User: An arginine juts from a loop of my target, an NlpC/P60 domain-containing protein from Novosphingobium guangzhouense, and an 87-residue helical minibinder is modelled against it.

Target: MTAPMTGADLAAAALGLLGTPFRLHGREPGIALDCVGVIEAAFVRAGRAVHLANGYPLRNRAVPDDWLDPARLGMEVVDDALAPGDLLMVRPSPCQLHLALVVCPASVVHAHAGLRRVVRGTLPPEWPRLRHWRIISNPGN

Starting binder: SEEIRKEIKSQVEYFRRRFEEEASNEEGLKKLYKELKSFLEYLAKRDPENREDFEEAIEFLEENGKISHFLGIAIIALDYLEEKLAA

Folding the sequences together gives this model.
Amino acid sequence: MTAPMTGADLAAAALGLLGTPFRLHGREPGIALDCVGVIEAAFVRAGRAVHLANGYPLRNRAVPDDWLDPARLGMEVVDDALAPGDLLMVRPSPCQLHLALVVCPASVVHAHAGLRRVVRGTLPPEWPRLRHWRIISNPGN
Amino acid sequence: SEEIRKEIKSQVEYFRRRFEEEASNEEGLKKLYKELKSFLEYLAKRDPENREDFEEAIEFLEENGKISHFLGIAIIALDYLEEKLAA
């Protein structure tokens, strides 16, 4: 019997991916991950099998309405302070979307193309936050 | 063709090495970014069957014009080219 997954579990799982090489569309946590791959791998590592589509284009000016459905991740939209395991979507440039998992209010885990690996760090505050999601605690009691 | 595929593979390996070497050198990054863009323009002319893929990468480089982003953007573009080789 698996215990309900928490945001802290997801954050810990993400920390376990640090140092994984970066690769566009990478989805193999022992080999290489991109920003979406880090999210997928963190969920799997934390005990929830999820599938995130791999066919996204090189340039992303609009946020596709159905690209990342929080309900399928067991997440809900939030608009308060950052908590461990929160998932952020940010826009580093006019044609890029980027995903990061919150470890604490001051840092995230994400796949960093420039550093060529999954890292823990801060997101530049000038990057717009487009989406903020949080694990739904097991409310089925 | 096999000849174009070998050229792309060789140039991707060259660019990966050069971007790594110049990662902390802004002038080097600027020059390599321009070289990579020029190579993509050459590919679009030489291999018109795949022109749209090369033009997508060119536009990606052009729309991300901040020097602080050049290394990350170049790495993504090189990964993109390798995916097209595997297709």

How does the binder sit?

Expert: Its helix 3 lies against that arginine, the target's Arg59, while helix 4 runs across target Phe22 to His25, Ala113 and Gly114. Helix 1 reaches target Arg116. Every structure and binding verdict here comes from computation rather than measurement. The starting design is our first baseline.

User: Binder Glu56 packs against target Leu58 and Arg59, with a salt bridge and a backbone hydrogen bond to the latter. Binder His69 grazes target Pro92 and Trp127. What does E56Q/H69M do to predicted binding?

Expert: Predicted binding becomes much weaker, and no reliable pose emerges. Glutamine lacks the charge for the salt bridge, a plausible cause, though the methionine may contribute.

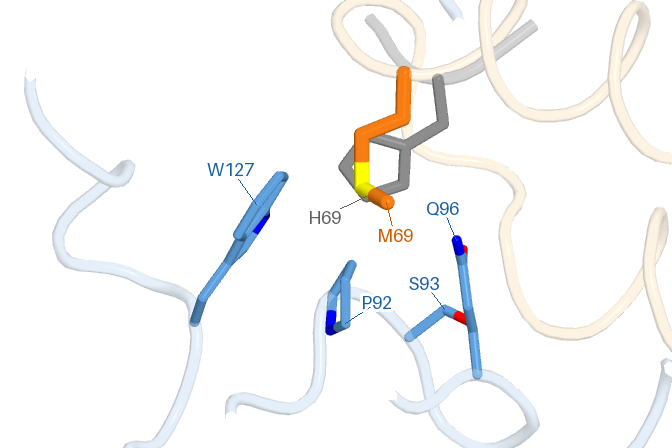
H69M near target Pro92 and Trp127, with the old side chain gray, the new one orange and target residues blue. Throughout, dashed lines are the polar contacts of just the one model drawn; a bond that most other predictions lack is treated as absent in the text.

User: Binder Leu71, in helix 4, rests on target Gly114. Is L71H predicted to make a better binder?

Expert: No, it is predicted to be about the same, so the baseline keeps leucine. Histidine still rests on Gly114 and adds a hydrogen bond to its backbone. Elsewhere, binder Ile75 gains packing on target Ala113 while binder Glu56 loses packing on target Arg59, so the changes may cancel.

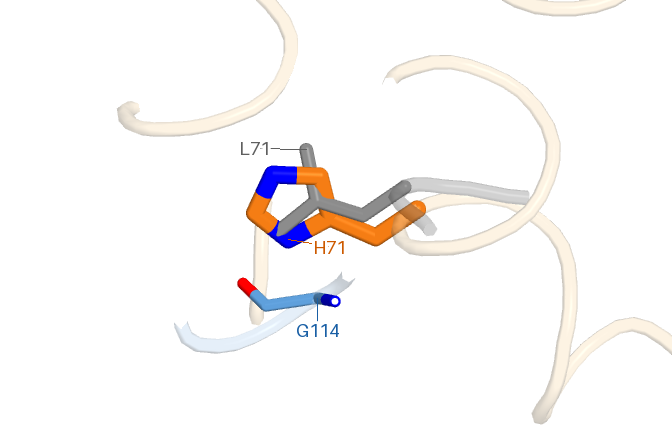
L71H beside target Gly114.

User: Binder Phe60, in helix 3, packs against target Leu58, Arg59 and Cys95. Is F60N predicted to strengthen or weaken binding?

Expert: It is predicted to weaken it greatly, leaving the binder's placement uncertain. A small polar amide probably cannot replace the broad nonpolar face that the ring offers those residues.

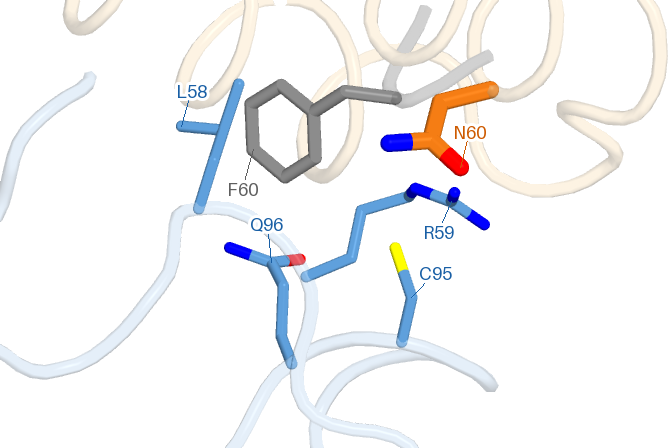
F60N overlaid on the baseline pose, near target Leu58, Arg59 and Cys95.

User: Binder Arg16, in helix 1, sits near the like charge of target Arg23. Is R16Y expected to bind less well than the baseline?

Expert: Yes, far weaker binding is predicted, with no dependable pose. Removing a repulsion would ordinarily help, so the contacts don't explain this result.

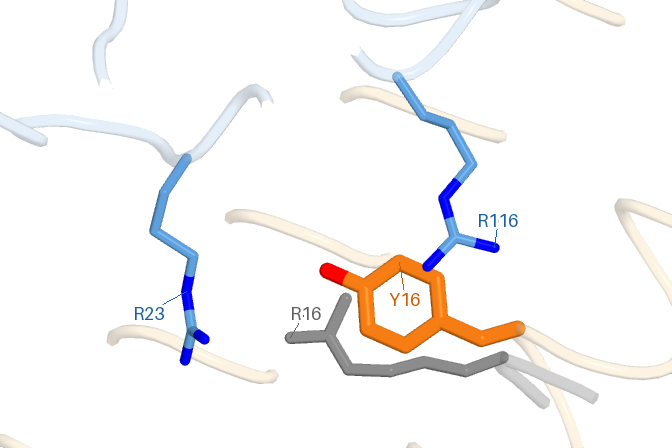
R16Y overlaid on the baseline pose, near target Arg23 and Arg116.

User: Binder Glu56 pairs with target Arg59, and binder Glu63 bridges target Arg59 and Arg61 while touching Cys95. Does E56W/E63G favor or disfavor modelled binding?

Expert: It strongly disfavors it in the prediction, which finds no convincing arrangement. Two acids facing the arginines disappear together, and glycine may also loosen helix 3. Their shares of the loss can't be separated.

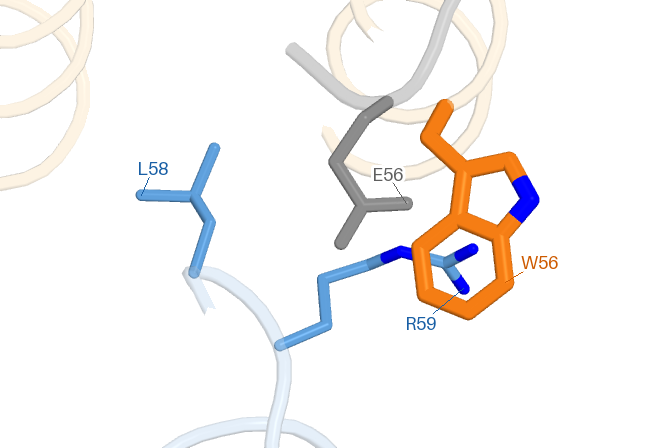
E56W overlaid on the baseline pose, beside target Leu58 and Arg59.

User: Binder Ile75, in helix 4, packs on target Phe22 and Arg116. Where does the prediction put I75Q: stronger, weaker or unchanged?

Expert: Much weaker, as modelled, and the pose becomes unreliable. Isoleucine likely suits the aromatic ring and the arginine's hydrocarbon stem better than a polar glutamine does.

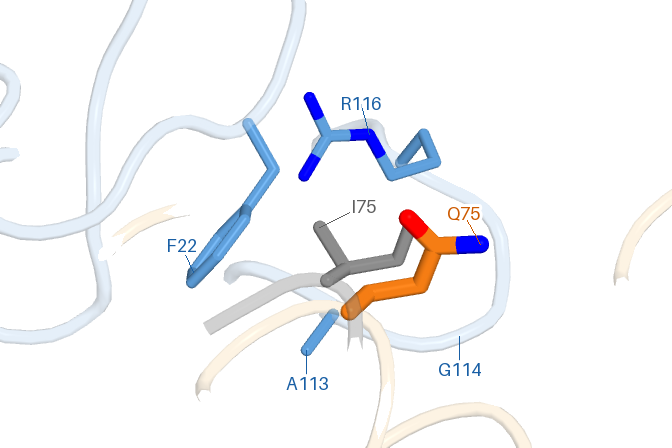
I75Q near target Phe22, Ala113, Gly114 and Arg116.

User: Binder Gly72, also in helix 4, only brushes target Ala113 and Gly114. What consequence does G72L have?

Expert: Computed binding drops sharply, without a trustworthy pose. Glycine probably lets the helix approach the target closely, leaving too little room for leucine.

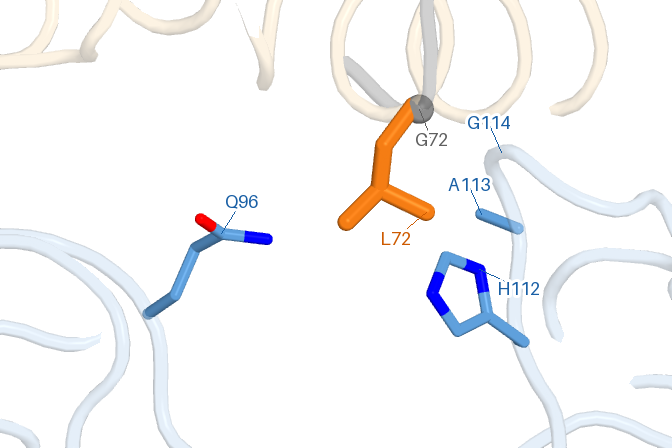
G72L overlaid on the baseline pose, near target Gln96, His112, Ala113 and Gly114.

User: Binder Ile76 packs on target Phe22, Leu24 and Ala113. Binder Asp79 lies against target Arg23 and Leu24, forming a salt bridge with the first and a hydrogen bond to the second's backbone. Does I76M/D79N improve the binder?

Expert: No, it is predicted to be far worse, with no settled placement. Asparagine gives up the charge, and flexible methionine may fit the nonpolar patch less snugly. Either could be responsible.

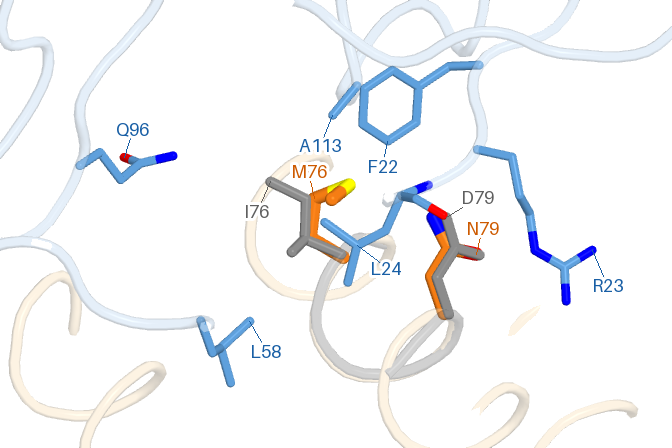
I76M/D79N overlaid on the baseline pose, near target Phe22, Arg23, Leu24 and Ala113.

User: Binder Glu59, in helix 3, packs on target Arg59 and forms a salt bridge with it. Is E59L expected to strengthen or weaken binding?

Expert: It is predicted to strengthen it, and becomes the baseline. Leucine keeps the packing without the salt bridge. With binder Glu56 and Glu63 already pairing with that arginine, nonpolar cover for its stem may be worth more than another acid.

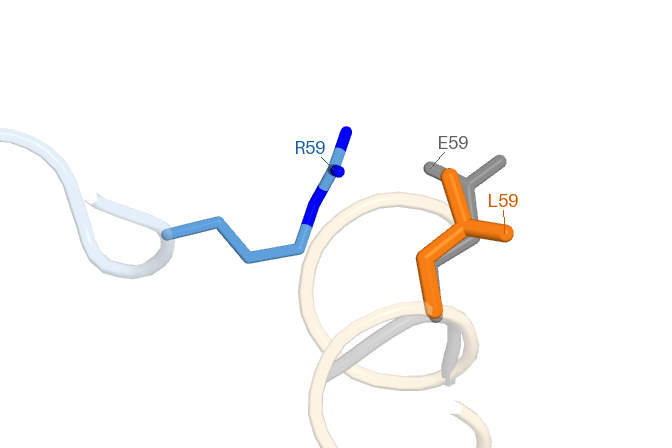
E59L against target Arg59.

User: Binder Asn64, in helix 3, hydrogen-bonds to target Ser93, and binder Ile73, in helix 4, now just skims target Gln96. Is N64G/I73N predicted to bind less well than the baseline?

Expert: No, better binding is predicted, and both mutations join the baseline. Binder Gly64 only grazes target Ser93 and Gln96, but binder Asn73 hydrogen-bonds to Gln96, and binder His69 now packs on target Pro92 and Trp127. Pairing amide with amide may help, as may the room glycine leaves; neither is tested alone.

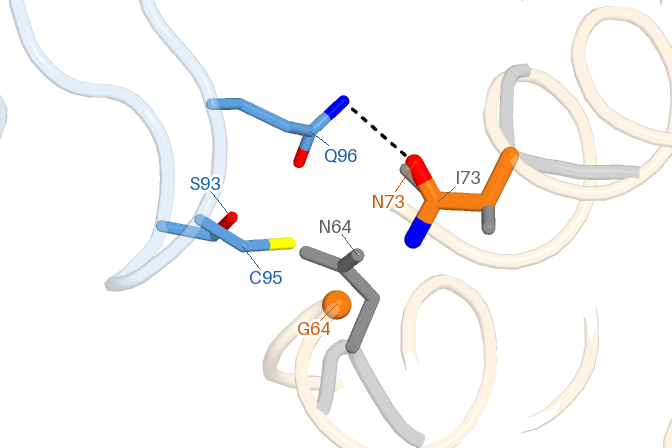
N64G/I73N near target Ser93, Cys95 and Gln96.

User: Binder Glu56 still bridges to target Arg59, and binder Asn73 has its hydrogen bond to target Gln96. Does E56M/N73R favor or disfavor computed binding?

Expert: The prediction heavily disfavors it and cannot place the binder with confidence. Methionine cannot form the salt bridge, and arginine may be too long for the space by Gln96, besides adding positive charge near an arginine-rich surface.

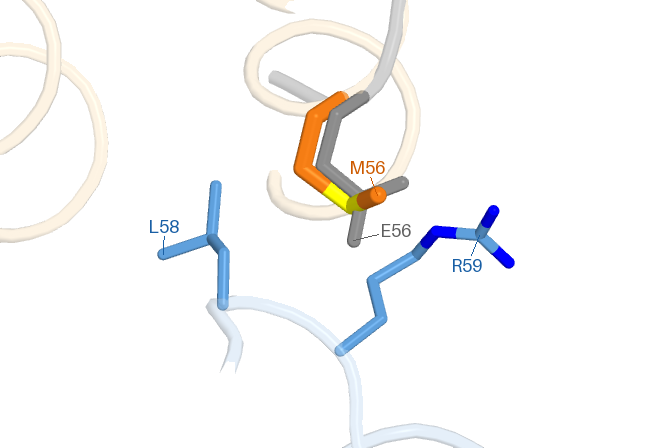
E56M overlaid on the baseline pose, beside target Leu58 and Arg59.

User: Binder Leu59 packs on target Arg59, while binder Asn73 bonds to target Gln96. Is L59D/N73Q modelled as stronger, weaker or no different?

Expert: Weaker, by prediction, so the baseline stands. Aspartate packs on Arg59 and restores a salt bridge, and glutamine keeps the bond to Gln96, but binder His69 loses its packing on target Pro92. This fits leucine being preferable to an acid here, although the longer glutamine could also shift the fit.

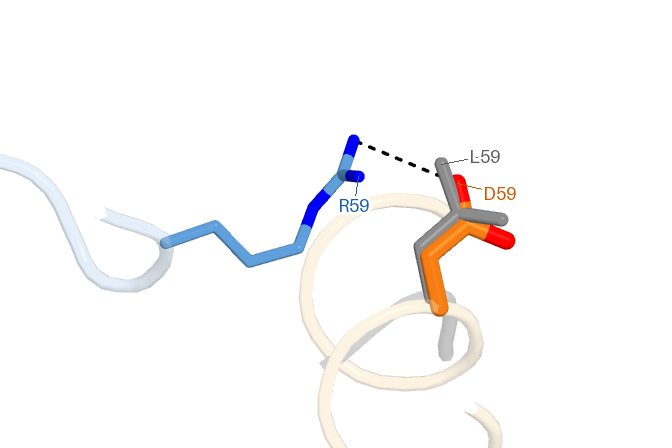
L59D beside target Arg59.

User: Binder Glu20, in helix 1, forms a salt bridge with target Arg116, and binder His69 packs on target Pro92 and Trp127. How is E20D/H69L expected to affect binding?

Expert: Predicted binding becomes stronger, and both mutations are carried forward. Aspartate keeps the salt bridge, while leucine packs on Pro92 but no longer on Trp127. A shorter acid might hold the bridge more firmly, or leucine might suit the nonpolar proline ring; the contacts alone don't account for the gain.

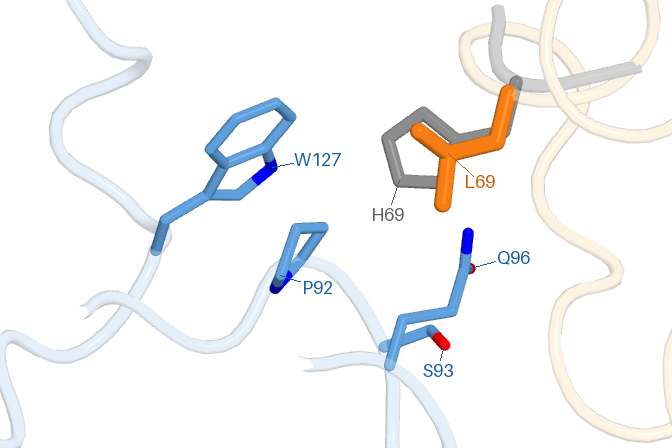
H69L near target Pro92, Ser93, Gln96 and Trp127.

User: Binder Leu59 lies on target Arg59, and binder Phe60 now packs on target Leu58, Arg59, Cys95 and Gln96. Is L59M/F60I expected to give a better binder?

Expert: No, a far worse one is predicted. Methionine still packs on Arg59, but isoleucine hardly reaches Leu58 and Arg59. Binder Glu56 loses its packing on both, and binder Glu63 trades its salt bridge with target Arg61 for contacts with target Ser93 and the Cys95 backbone. Losing the ring probably unseats helix 3, though methionine's part is unknown.

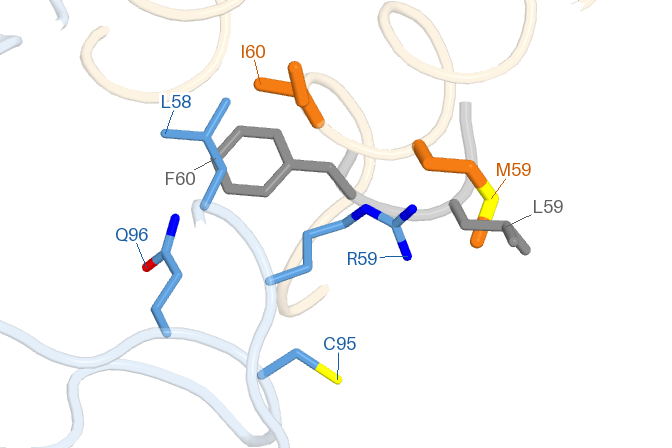
L59M/F60I near target Leu58, Arg59, Cys95 and Gln96.

User: Binder Glu56 packs on target Leu58 and Arg59 and bridges to the latter, which binder Leu59 also touches. Is E56R/L59E predicted to strengthen or weaken binding?

Expert: It is predicted to weaken it severely, with no credible pose. The new arginine would face a like charge, and the other mutation undoes the helpful leucine. An acid at binder position 59 apparently cannot stand in for the one at 56.

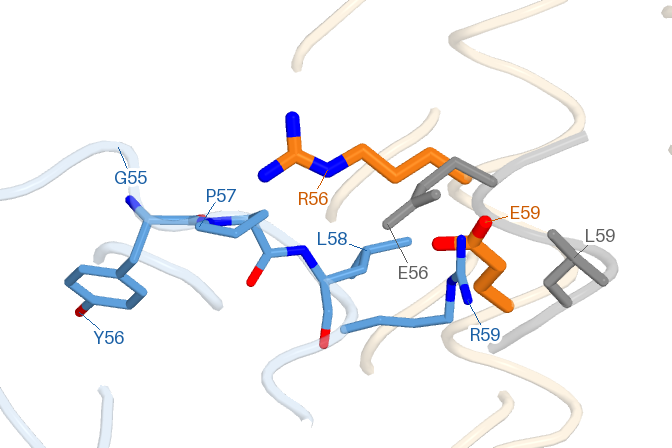
E56R/L59E overlaid on the baseline pose, near target Tyr56, Pro57, Leu58 and Arg59.

User: With binder Glu56 paired to target Arg59 and binder Ile75 on target Phe22 and Arg116, is E56R/I75A expected to bind less well?

Expert: Yes, much weaker binding is predicted. Binder Arg56 keeps only the packing on target Leu58, and binder Ala75 touches Arg116 but misses Phe22. Binder Arg16 also ends up near the like charge of target Arg116. The lost salt bridge and lost nonpolar contact probably both matter.

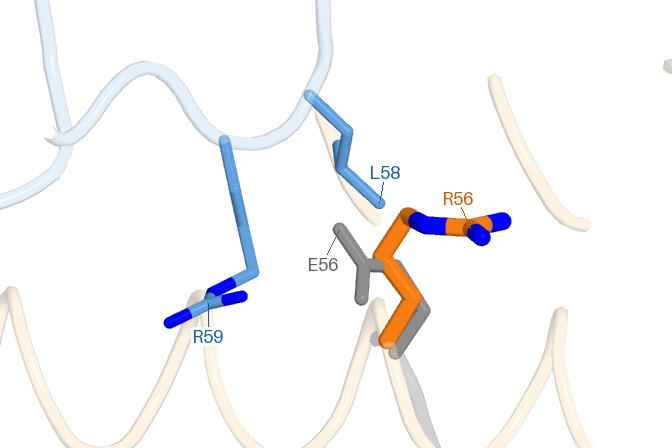
E56R beside target Leu58 and Arg59.

User: Near the end of helix 4, binder Glu82 bridges to target Arg23, and binder Glu83 packs on target His25 and hydrogen-bonds to it. Is E82P/E83D favorable or unfavorable?

Expert: Very unfavorable in the model, which leaves the pose unresolved. Proline removes the charge and tends to break helices, while the shorter aspartate may not reach His25.

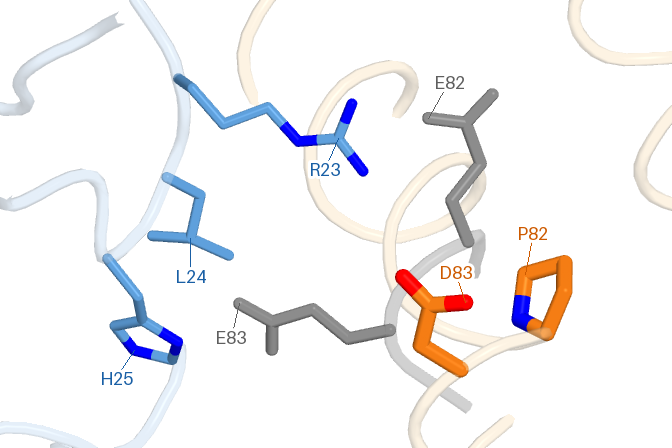
E82P/E83D overlaid on the baseline pose, near target Arg23, Leu24 and His25.

User: Binder Asp20 bridges to target Arg116, and binder Phe60 covers target Leu58, Arg59, Cys95 and Gln96. Does the prediction class D20E/F60L as stronger, weaker or unchanged?

Expert: Weaker, as computed, so it is not kept. Glutamate retains the salt bridge, and leucine keeps the packing except on Cys95. Leucine may be an incomplete substitute for the ring, but the return to glutamate could also cost something.

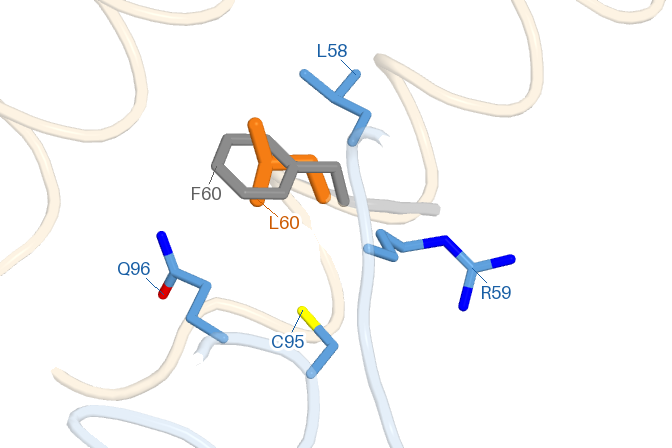
F60L near target Leu58, Arg59, Cys95 and Gln96.

User: Which design is best overall?

Expert: The baseline carrying E20D/E59L/N64G/H69L/I73N. It is predicted to bind far better than the start, with a confidently modelled interface.

Final binder: SEEIRKEIKSQVEYFRRRFDEEASNEEGLKKLYKELKSFLEYLAKRDPENREDFEEAILFLEEGGKISLFLGNAIIALDYLEEKLAA

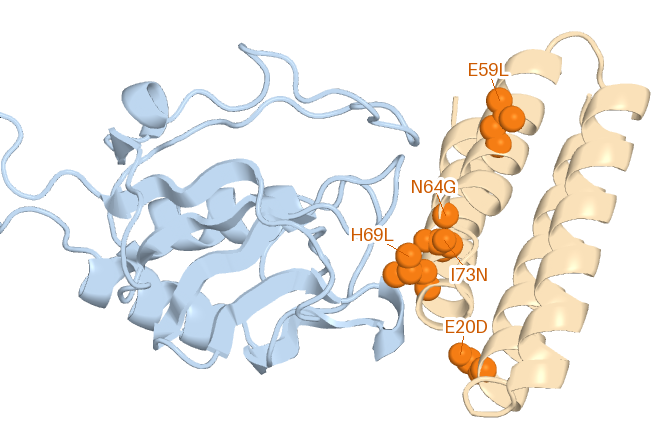
The whole final complex, with the target pale blue, the binder pale orange and side chains that differ from the start as orange spheres.

User: What does this target want from a binder?

Expert: The predictions favor acids facing its arginines, with closely fitted nonpolar side chains between them. On binder helix 3, that means Glu56 and Glu63 around target Arg59, Leu59 against that arginine, and aromatic Phe60 spanning target Leu58 to Cys95. Every design replacing Glu56 fares far worse, though each carries another mutation.

On binder helix 4, they favor tiny Gly72, nonpolar Ile75 and Ile76 over target Phe22, Asp79 and Glu82 by target Arg23, and Glu83 by target His25. Binder position 71 accepts leucine or histidine. Binder Asp20, Gly64, Leu69 and Asn73 belong to the best design, but their support comes from paired mutations.

The predictions argue against bulk at binder position 72, smaller or polar residues at 60 and 75, tyrosine at 16, and probably proline in helix 4. They also give no automatic reward for an extra polar contact: at binder position 59, leucine outdoes a glutamate that forms a salt bridge.